Designing a minibinder for a Streptomyces DUF6884 protein

The target was a DUF6884 domain-containing protein from Streptomyces.

Target sequence: MSLFDVPAPTRTPRGPVVVIPCSGRKLDRPAEAGKIYTGPLHTHARRTADALTARGGTVLVLSALHGLLPLKKVIEPYDHTWKDPGSITTEELRDQASQMGLIGADVVLLTPGAYTRRALAVWSHAHTPLAHLGIGAQRGRLTALRTRPEEYSPAA

Starting binder sequence: GGSAASEAAWQAYIESIFKKYMKKTGKKISKKALEKLAKKVLKDLKAEGIKPSQKKEVKDLVEDAWEQYFQEGDEDQ

The predicted pose of the binder on its target:
């Protein structure tokens, strides 16, 4: 990444980094991370992430196997939980965030507990709007954030 | 739901969906843990005003609860 030499300076992201969970339900063929996950919470979180980044920002999927995934990254379908061997480590997640230039980013975690705990080890200051909510309330909060994104977004 | 009989039927339906996931995935959950998880889902459905007739929403929440359980197990969430 070069901050100084591009006539189209789109290399510095503006707005929040919004992290969404993967899902167990996936397409049965290789696809972009932004398309391969078809589970309900992922789908609701993606809609809210799109609303929160409508005026700039970055959406990442957090995968127990792959770590931080940009939406355009093509991956194979897989079956993996945080408890399985080979799960991404905190050190690996930090390395990924560092390589993306996102260590100091303004982060919103639209993730359930297991994902949130791991992401907080990278971004201890992250916003956690789903924290301590049961599954139905998580969905309700995602809807509320999507319909009034400026009310819940980090200040621009 | 209002009555105890209606609530029990609803919980049994939620449990039946979880049992299908257990068969499909081969993942195991004890009977006691399954009943506790189903009660949590039922409480969440009621708090959000989701009715039994909203079958897609019920199944979606059950799927999410199943997945969160196996990502977290019996850890605090």
């Amino acid at each position: 990444m070069s901050l100084f030499d591009v006539p189209a300076p789109t290399r510095t992201p503006r707005g929040p980094v919004v992290v969404i969970p993967c899902s167990g339900r996936k397409l049965d063929r290789p696809a972009e991370a932004g398309k391969i996950y078809t589970g309900p919470l992922h789908t609701h979180a993606r809609r809210t992430a799109d609303a929160l980044t409508a005026r700039g920002g970055t959406v990442l999927v957090l995968s127990a196997l792959h770590g931080l995934l940009p939406l355009k990254k093509v991956i194979e379908p897989y079956d993996h939980t945080w408890k399985d061997p080979g799960s991404i480590t905190t050190e690996e997640l930090r390395d990924q965030a560092s390589q993306m230039g996102l260590i100091g980013a303004d982060v919103v975690l639209l993730t359930p507990g297991a994902y949130t705990r791991r992401a907080l080890a990278v971004w201890s200051h992250a916003h956690t709007p789903l924290a301590h909510l049961g599954i139905g309330a998580q969905r309700g909060r995602l809807t509320a954030l999507r319909t009034r994104p400026e009310e819940y977004s980090p200040a621009a | 739901g209002g009555s105890a009989a209606s609530e029990a039927a609803w919980q049994a339906y939620i449990e039946s969906i979880f049992k299908k996931y257990m068969k499909k995935t081969g993942k195991k959950i004890s009977k006691k843990a399954l009943e506790k998880l189903a009660k949590k889902v039922l409480k969440d459905l009621k708090a959000e005003g989701i009715k039994p007739s909203q079958k897609k929403e019920v199944k979606d929440l059950v799927e999410d609860a199943w997945e969160q359980y196996f990502q977290e197990g019996d850890e605090d969430q």

All structures and outcomes described here were computed predictions, not laboratory measurements.

The first design, F70L/Q71D, altered the binder's third helix. Phe70 grazed the target's Thr81 and Lys83, while Gln71 lay against target Thr81 and hydrogen-bonded to Tyr115 and the Trp82 backbone. Predicted binding was enhanced, and this design became the reference for subsequent substitutions. Leu70 settled against target Thr81, Asp71 kept the Trp82 bond, and binder Lys27 gained a salt bridge to target Asp84. The smaller side chains may have fitted better, though neither could be credited alone.

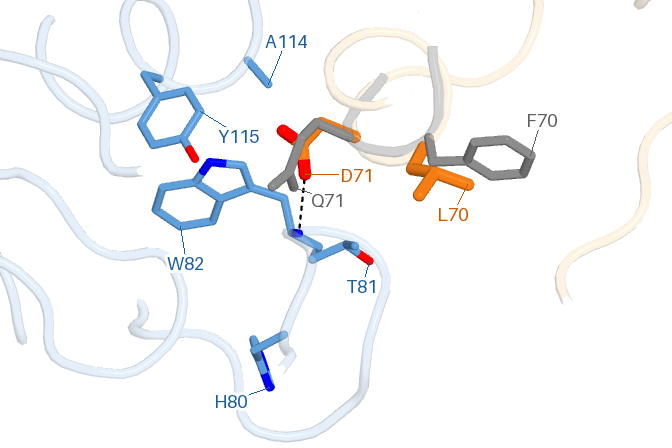
F70L/Q71D is shown near target Thr81, Trp82 and Tyr115, with old side chains gray, new ones orange and target residues blue. The close-ups each come from a single predicted structure, whose polar contacts are dashed; the text counts only contacts that most of the models share.

In L61I/D71Y, the original leucine touched target Ile135, Gly136 and Arg139, and the aspartate bonded to the target's Trp82 backbone. The prediction indicated a loss of affinity. Ile61 lost target Gly136, while Tyr71 lay across target Thr81, Trp82 and Tyr115 and bonded to the His80 backbone instead. The extra surface apparently did not compensate for the contacts surrendered.

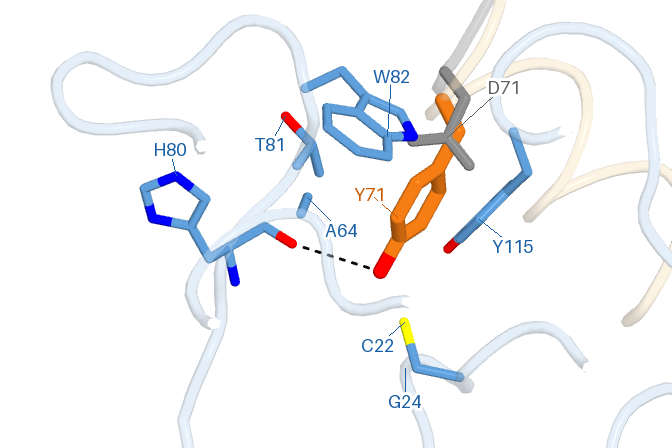
D71Y is shown with target His80, Thr81, Trp82 and Tyr115.

L61I/E72D repeated the isoleucine and shortened Glu72, which bonded to the target's Ala114 backbone and paired with its Arg117. This binder was expected to hold the target about as well as the reference, which was retained. Ile61 again lost target Gly136, and Asp72 kept the salt bridge without the backbone bond. Preserving hydrophobicity at one position and charge at the other seemed sufficient.

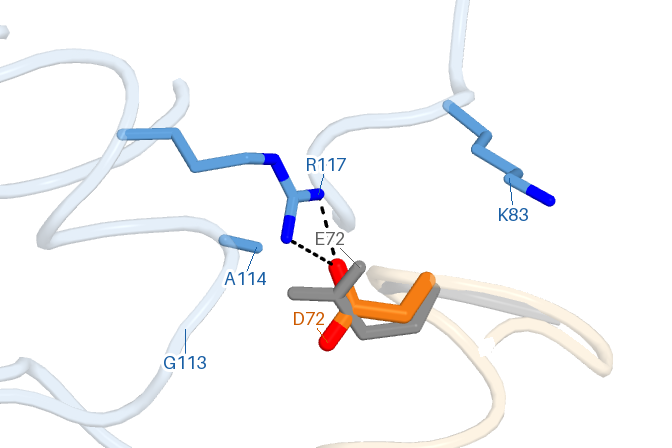
E72D is shown with target Ala114 and Arg117.

D60E/D71E lengthened two binder acids, which rested against target Pro40 and Trp82, respectively. The variant was essentially no different in predicted binding and was not adopted. Glu60 formed a salt bridge with target Arg139, and Glu71 added a hydrogen bond to target Tyr115. Losses elsewhere, including the binder's Lys27 salt bridge and Leu70 contact, may have offset these gains.

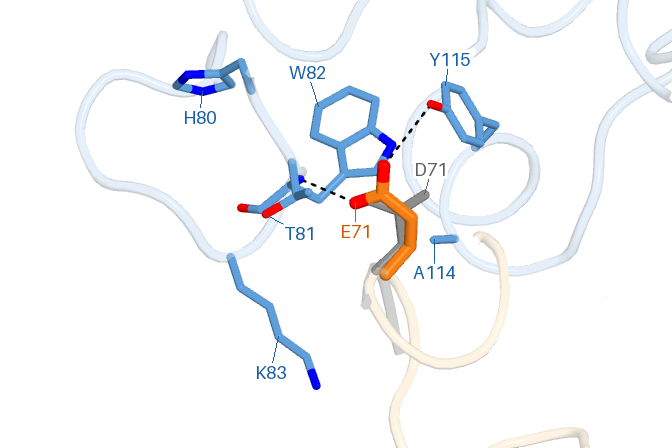
D71E is shown with target Thr81, Trp82 and Tyr115.

E63R/E75Q removed two binder acids. Glu63 paired with target Arg25 and touched Pro40, whereas Glu75 only brushed target Arg117. The variant was dropped for weaker predicted binding. Gln75 made no lasting contact, and Arg63 placed a positive charge beside target Arg25. Turning an attraction into a repulsion was the likely cause.

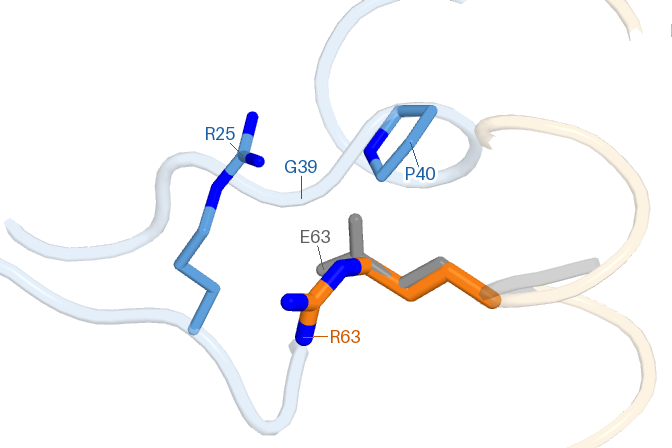
E63R is shown with target Arg25 and Pro40.

E63K/A65P replaced the same partner of target Arg25, together with binder Ala65, which grazed target Ile135. Predicted binding was greatly diminished, and no reliable bound arrangement emerged. Lysine could have been repelled by the arginine, and proline, which lacks a backbone amide hydrogen, could have disrupted the third helix.

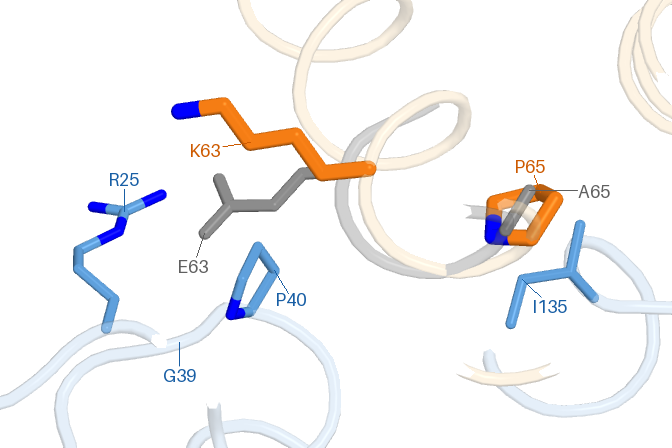
E63K/A65P is laid onto the reference pose near target Arg25, Pro40 and Ile135.

In K27T/D60W, the original loop lysine paired with target Asp84, and the aspartate touched target Pro40. The calculation pointed to lower affinity. Thr27 had no steady partner, and Trp60, despite its size, still contacted only that proline. The lost salt bridge offered a plausible explanation.

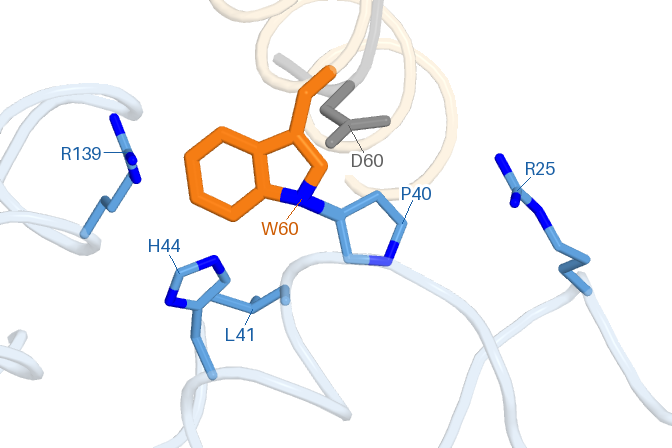
D60W is shown with target Pro40, Leu41 and Arg139.

A65L/E72Q enlarged the alanine near target Ile135 and neutralized the glutamate that engaged target Ala114 and Arg117. This binder was predicted to hold the target far less well than the reference. Leu65 made fuller contact with the isoleucine, but Gln72 lost both its salt bridge and its backbone bond, and binder Lys27 lost its salt bridge too. The polar interactions were probably worth more than the added hydrophobic contact.

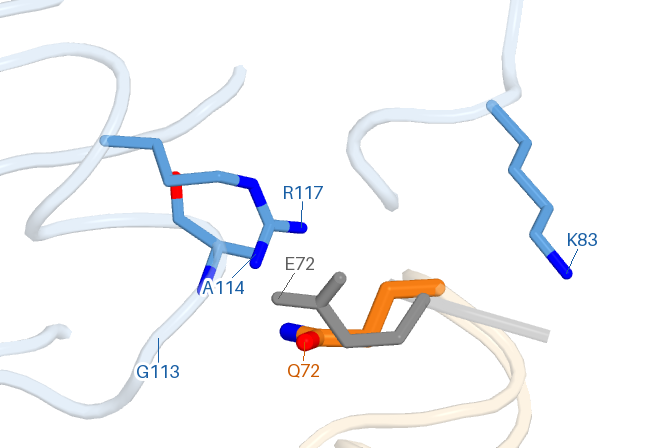
E72Q is shown with target Gly113, Ala114 and Arg117.

L61V/E67S/L70Y/E72D ran along the third helix. Besides revisiting positions 61 and 72, it replaced Glu67, bonded to the target's Gly24 backbone, and Leu70, seated against target Thr81. The variant was a much weaker binder in the prediction. Val61 lost target Gly136, Ser67 made no stable contact, and Tyr70 only skimmed target Lys83. Asp72 kept its partners and had been tolerated earlier, so the other substitutions were likelier causes.

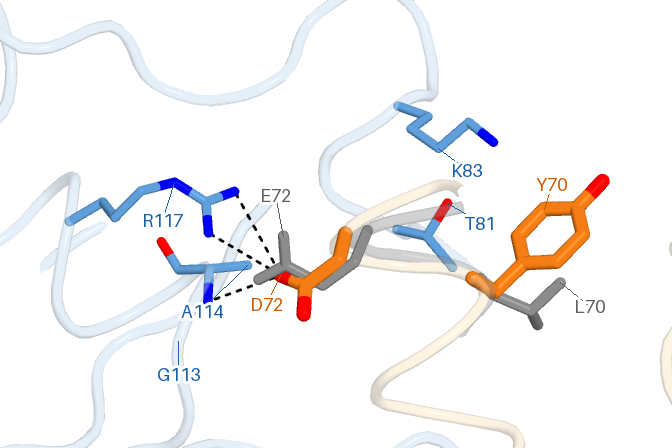
L70Y/E72D is shown with target Thr81, Lys83, Ala114 and Arg117.

K27E/D60S/E67R/L70F changed the binder residues contacting target Asp84, Pro40, Gly24 and Thr81, respectively. It was discarded, with far poorer computed binding. Ser60 bonded to target Arg139 and Arg67 to the target's His80 backbone, but the Asp84 and Gly24 interactions vanished, and Phe70 made only glancing contact. The two charge reversals may have cost more than the new bonds returned.

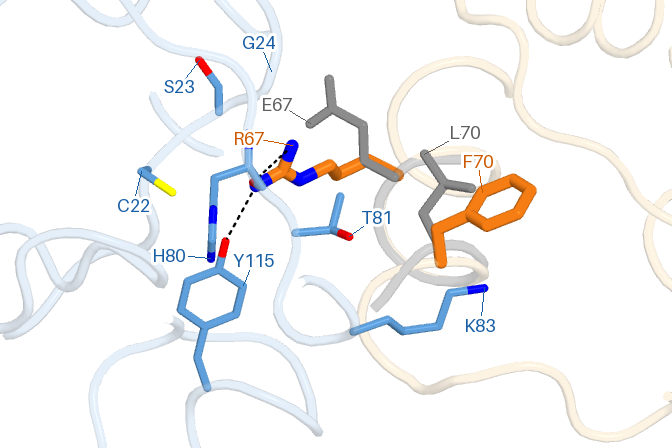
E67R/L70F is shown with target Gly24, His80, Thr81 and Lys83.

E63Y/D71F put aromatic rings in place of the acids engaging target Arg25 and the Trp82 backbone. Modelled binding was sharply reduced. Both rings lay against the target, but neither polar interaction survived, and binder Lys27 and Leu70 lost their contacts. Covering these sites was apparently no substitute for pairing with their polar groups.

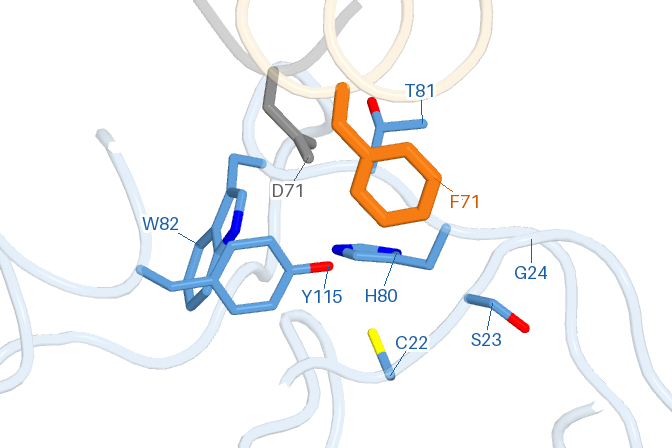
D71F is shown with target Cys22, Thr81, Trp82 and Tyr115.

Y21L/K27R/A65S/Q68E involved Tyr21, a first-helix residue with no steady target contact, and Lys27, the partner of target Asp84. Binder Ala65 grazed target Ile135, while Gln68 touched target Pro112 and bonded to Gln138. An affinity gain was predicted, and this design became the reference. Arg27 paired with both Asp79 and Asp84 of the target. Leu21 still had no partner, Ser65 and Glu68 only brushed target Ile135, and binder Asp44 and Leu61 lost their respective contacts with target Ile135 and Arg139. Arginine's broad guanidinium group, able to span two carboxylates, offered a plausible explanation, although its contribution was not isolated.

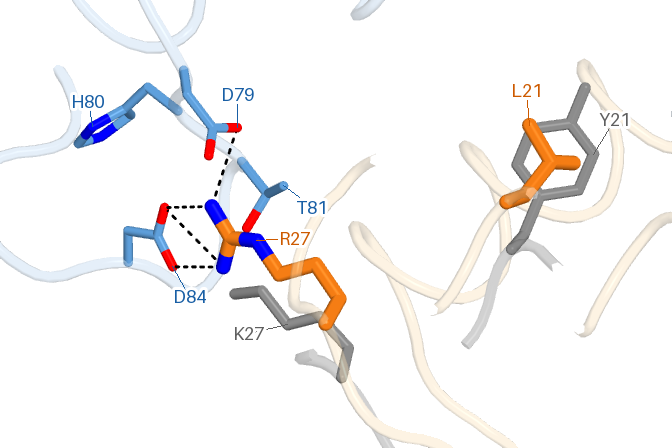
Y21L/K27R is shown with target Asp79, Thr81 and Asp84.

R27I/E67S replaced that arginine and the glutamate now touching target Ser23 and bonded to Gly24. This binder was expected to hold the target less well than the new reference. Neither Ile27 nor Ser67 made a lasting contact. Isoleucine had no charge to offer the aspartates, and serine was probably too short to reach the target backbone.

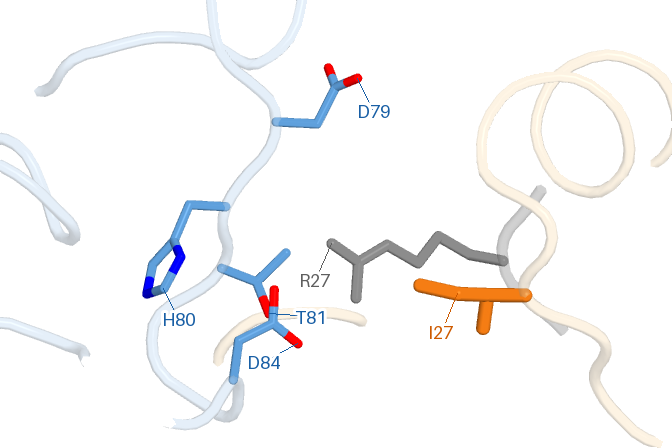
R27I is shown with target Asp79 and Asp84.

R27Q/E48M/E57K/E68Y changed the bridging arginine and three binder glutamates. Glu48 rested against target Gly136, while Glu57 and Glu68 grazed target Arg139 and Ile135, respectively. The variant was a far weaker binder by prediction. Met48 kept its contact, and Tyr68 nestled among target Leu41, Pro112, Tyr115 and Ile135, bonding to the Cys22 backbone. However, Gln27 and Lys57 had no steady partners, and binder Asp71 lost its bond to target Trp82. The tyrosine may have displaced neighboring contacts, compounding the loss of the salt bridges.

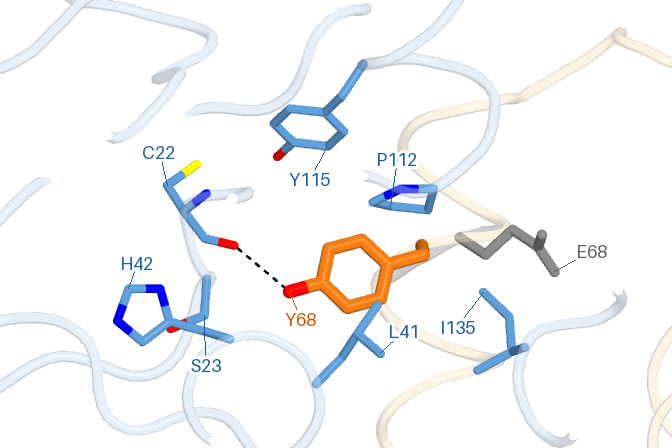
E68Y is shown with target Cys22, Leu41, Pro112, Tyr115 and Ile135.

In I50M/D60N/L61T/E72Q, the original Ile50 skimmed target Arg139, Asp60 touched target Pro40, Leu61 covered target Ile135 and Gly136, and Glu72 engaged target Ala114 and Arg117. The design was set aside for weaker predicted binding. Met50 and Asn60 behaved like their predecessors, but Thr61 traded its nonpolar contacts for a bond to target Arg139, and Gln72 kept only marginal contacts. Either of those changes could have accounted for the decline.

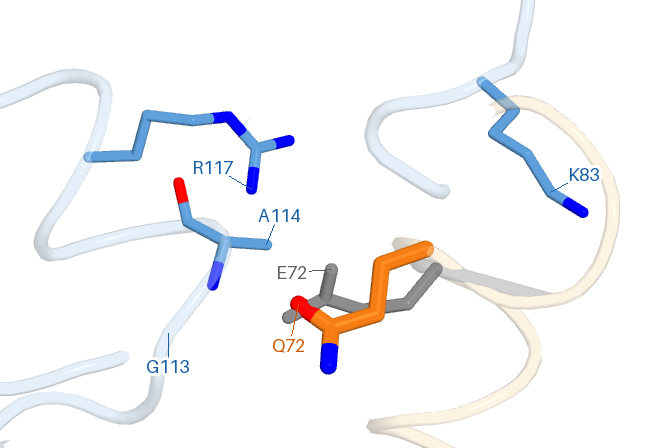
E72Q is shown with target Lys83, Gly113, Ala114 and Arg117.

T25A/R27H/L61I/E63D altered binder Thr25, which brushed target Asp79, along with the bridging arginine, the leucine against target Ile135 and the glutamate at target Arg25 and Pro40. Computed binding was diminished. Ala25 and His27 made no stable contacts, Ile61 added target Arg139, and Asp63 kept its salt bridge but left the proline. Histidine, shorter than arginine and mostly uncharged, was probably a poor partner for the target's aspartates.

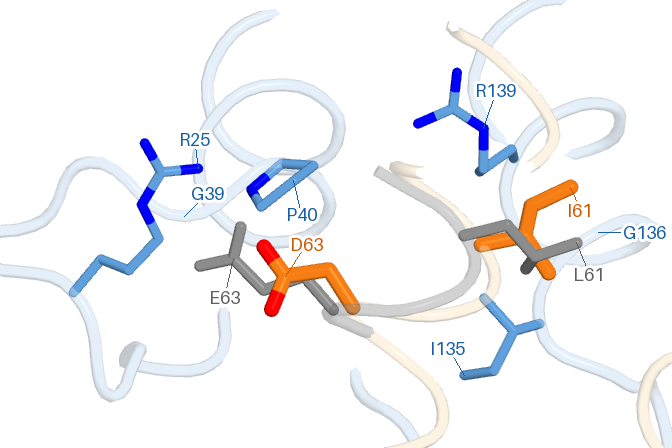
L61I/E63D is shown with target Arg25, Pro40, Ile135 and Arg139.

R27S/I50Y/D71V/E72T replaced the isoleucine near target Arg139 and the charged binder residues engaging target Asp79, Asp84, Trp82 and Arg117. The prediction signaled a large loss of affinity. The binder could not be placed reliably, so its new contacts were unknown, but removing several polar anchors together was a likely cause.

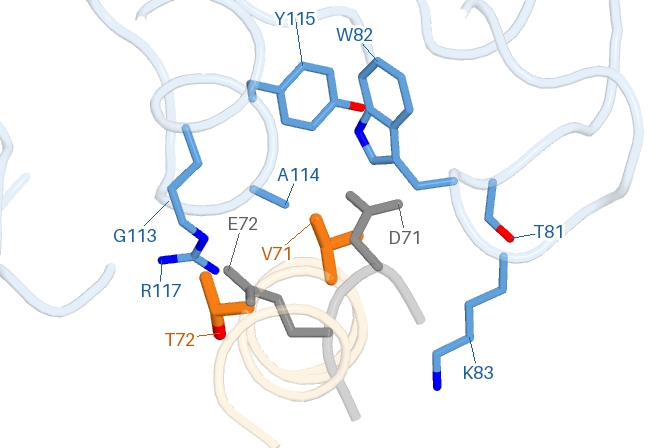
D71V/E72T is shown with target Trp82, Ala114 and Arg117.

The best design overall was therefore Y21L/K27R/A65S/Q68E/F70L/Q71D. Its interface was modelled with confidence, and it was predicted to bind far better than the starting design.

Final binder sequence: GGSAASEAAWQAYIESIFKKLMKKTGRKISKKALEKLAKKVLKDLKAEGIKPSQKKEVKDLVEDSWEEYLDEGDEDQ

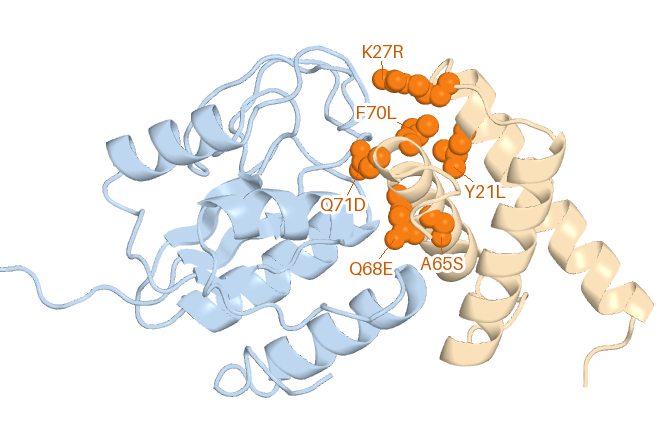
The final complex is shown with the target pale blue, the binder pale orange and the substituted side chains as orange spheres.

For this target, the predictions favored a largely acidic third helix supported by a positive loop residue at position 27, where arginine reached both Asp79 and Asp84 of the target. Along the helix, Glu63 paired with target Arg25, and Glu72 engaged target Arg117 and the Ala114 backbone. Binder Asp64, Glu67 and Asp71 bonded to the target backbone at Leu41, Gly24 and Trp82, respectively, although Asp64 was never varied. Medium-sized aliphatic side chains suited the nonpolar contacts, with leucine or isoleucine at position 61 against target Ile135 and leucine at position 70 against target Thr81.

Exchanges between aspartate and glutamate appeared tolerable at binder positions 60, 71 and 72. The predictions disfavored designs that removed or reversed the charge at 27, 63, 67 or 72, introduced aromatic rings at 60, 63, 68, 70 or 71, or put proline within the third helix. Because substitutions were always combined, these preferences remained inferences, but together they favored preserving salt bridges and backbone hydrogen bonds over adding contact surface.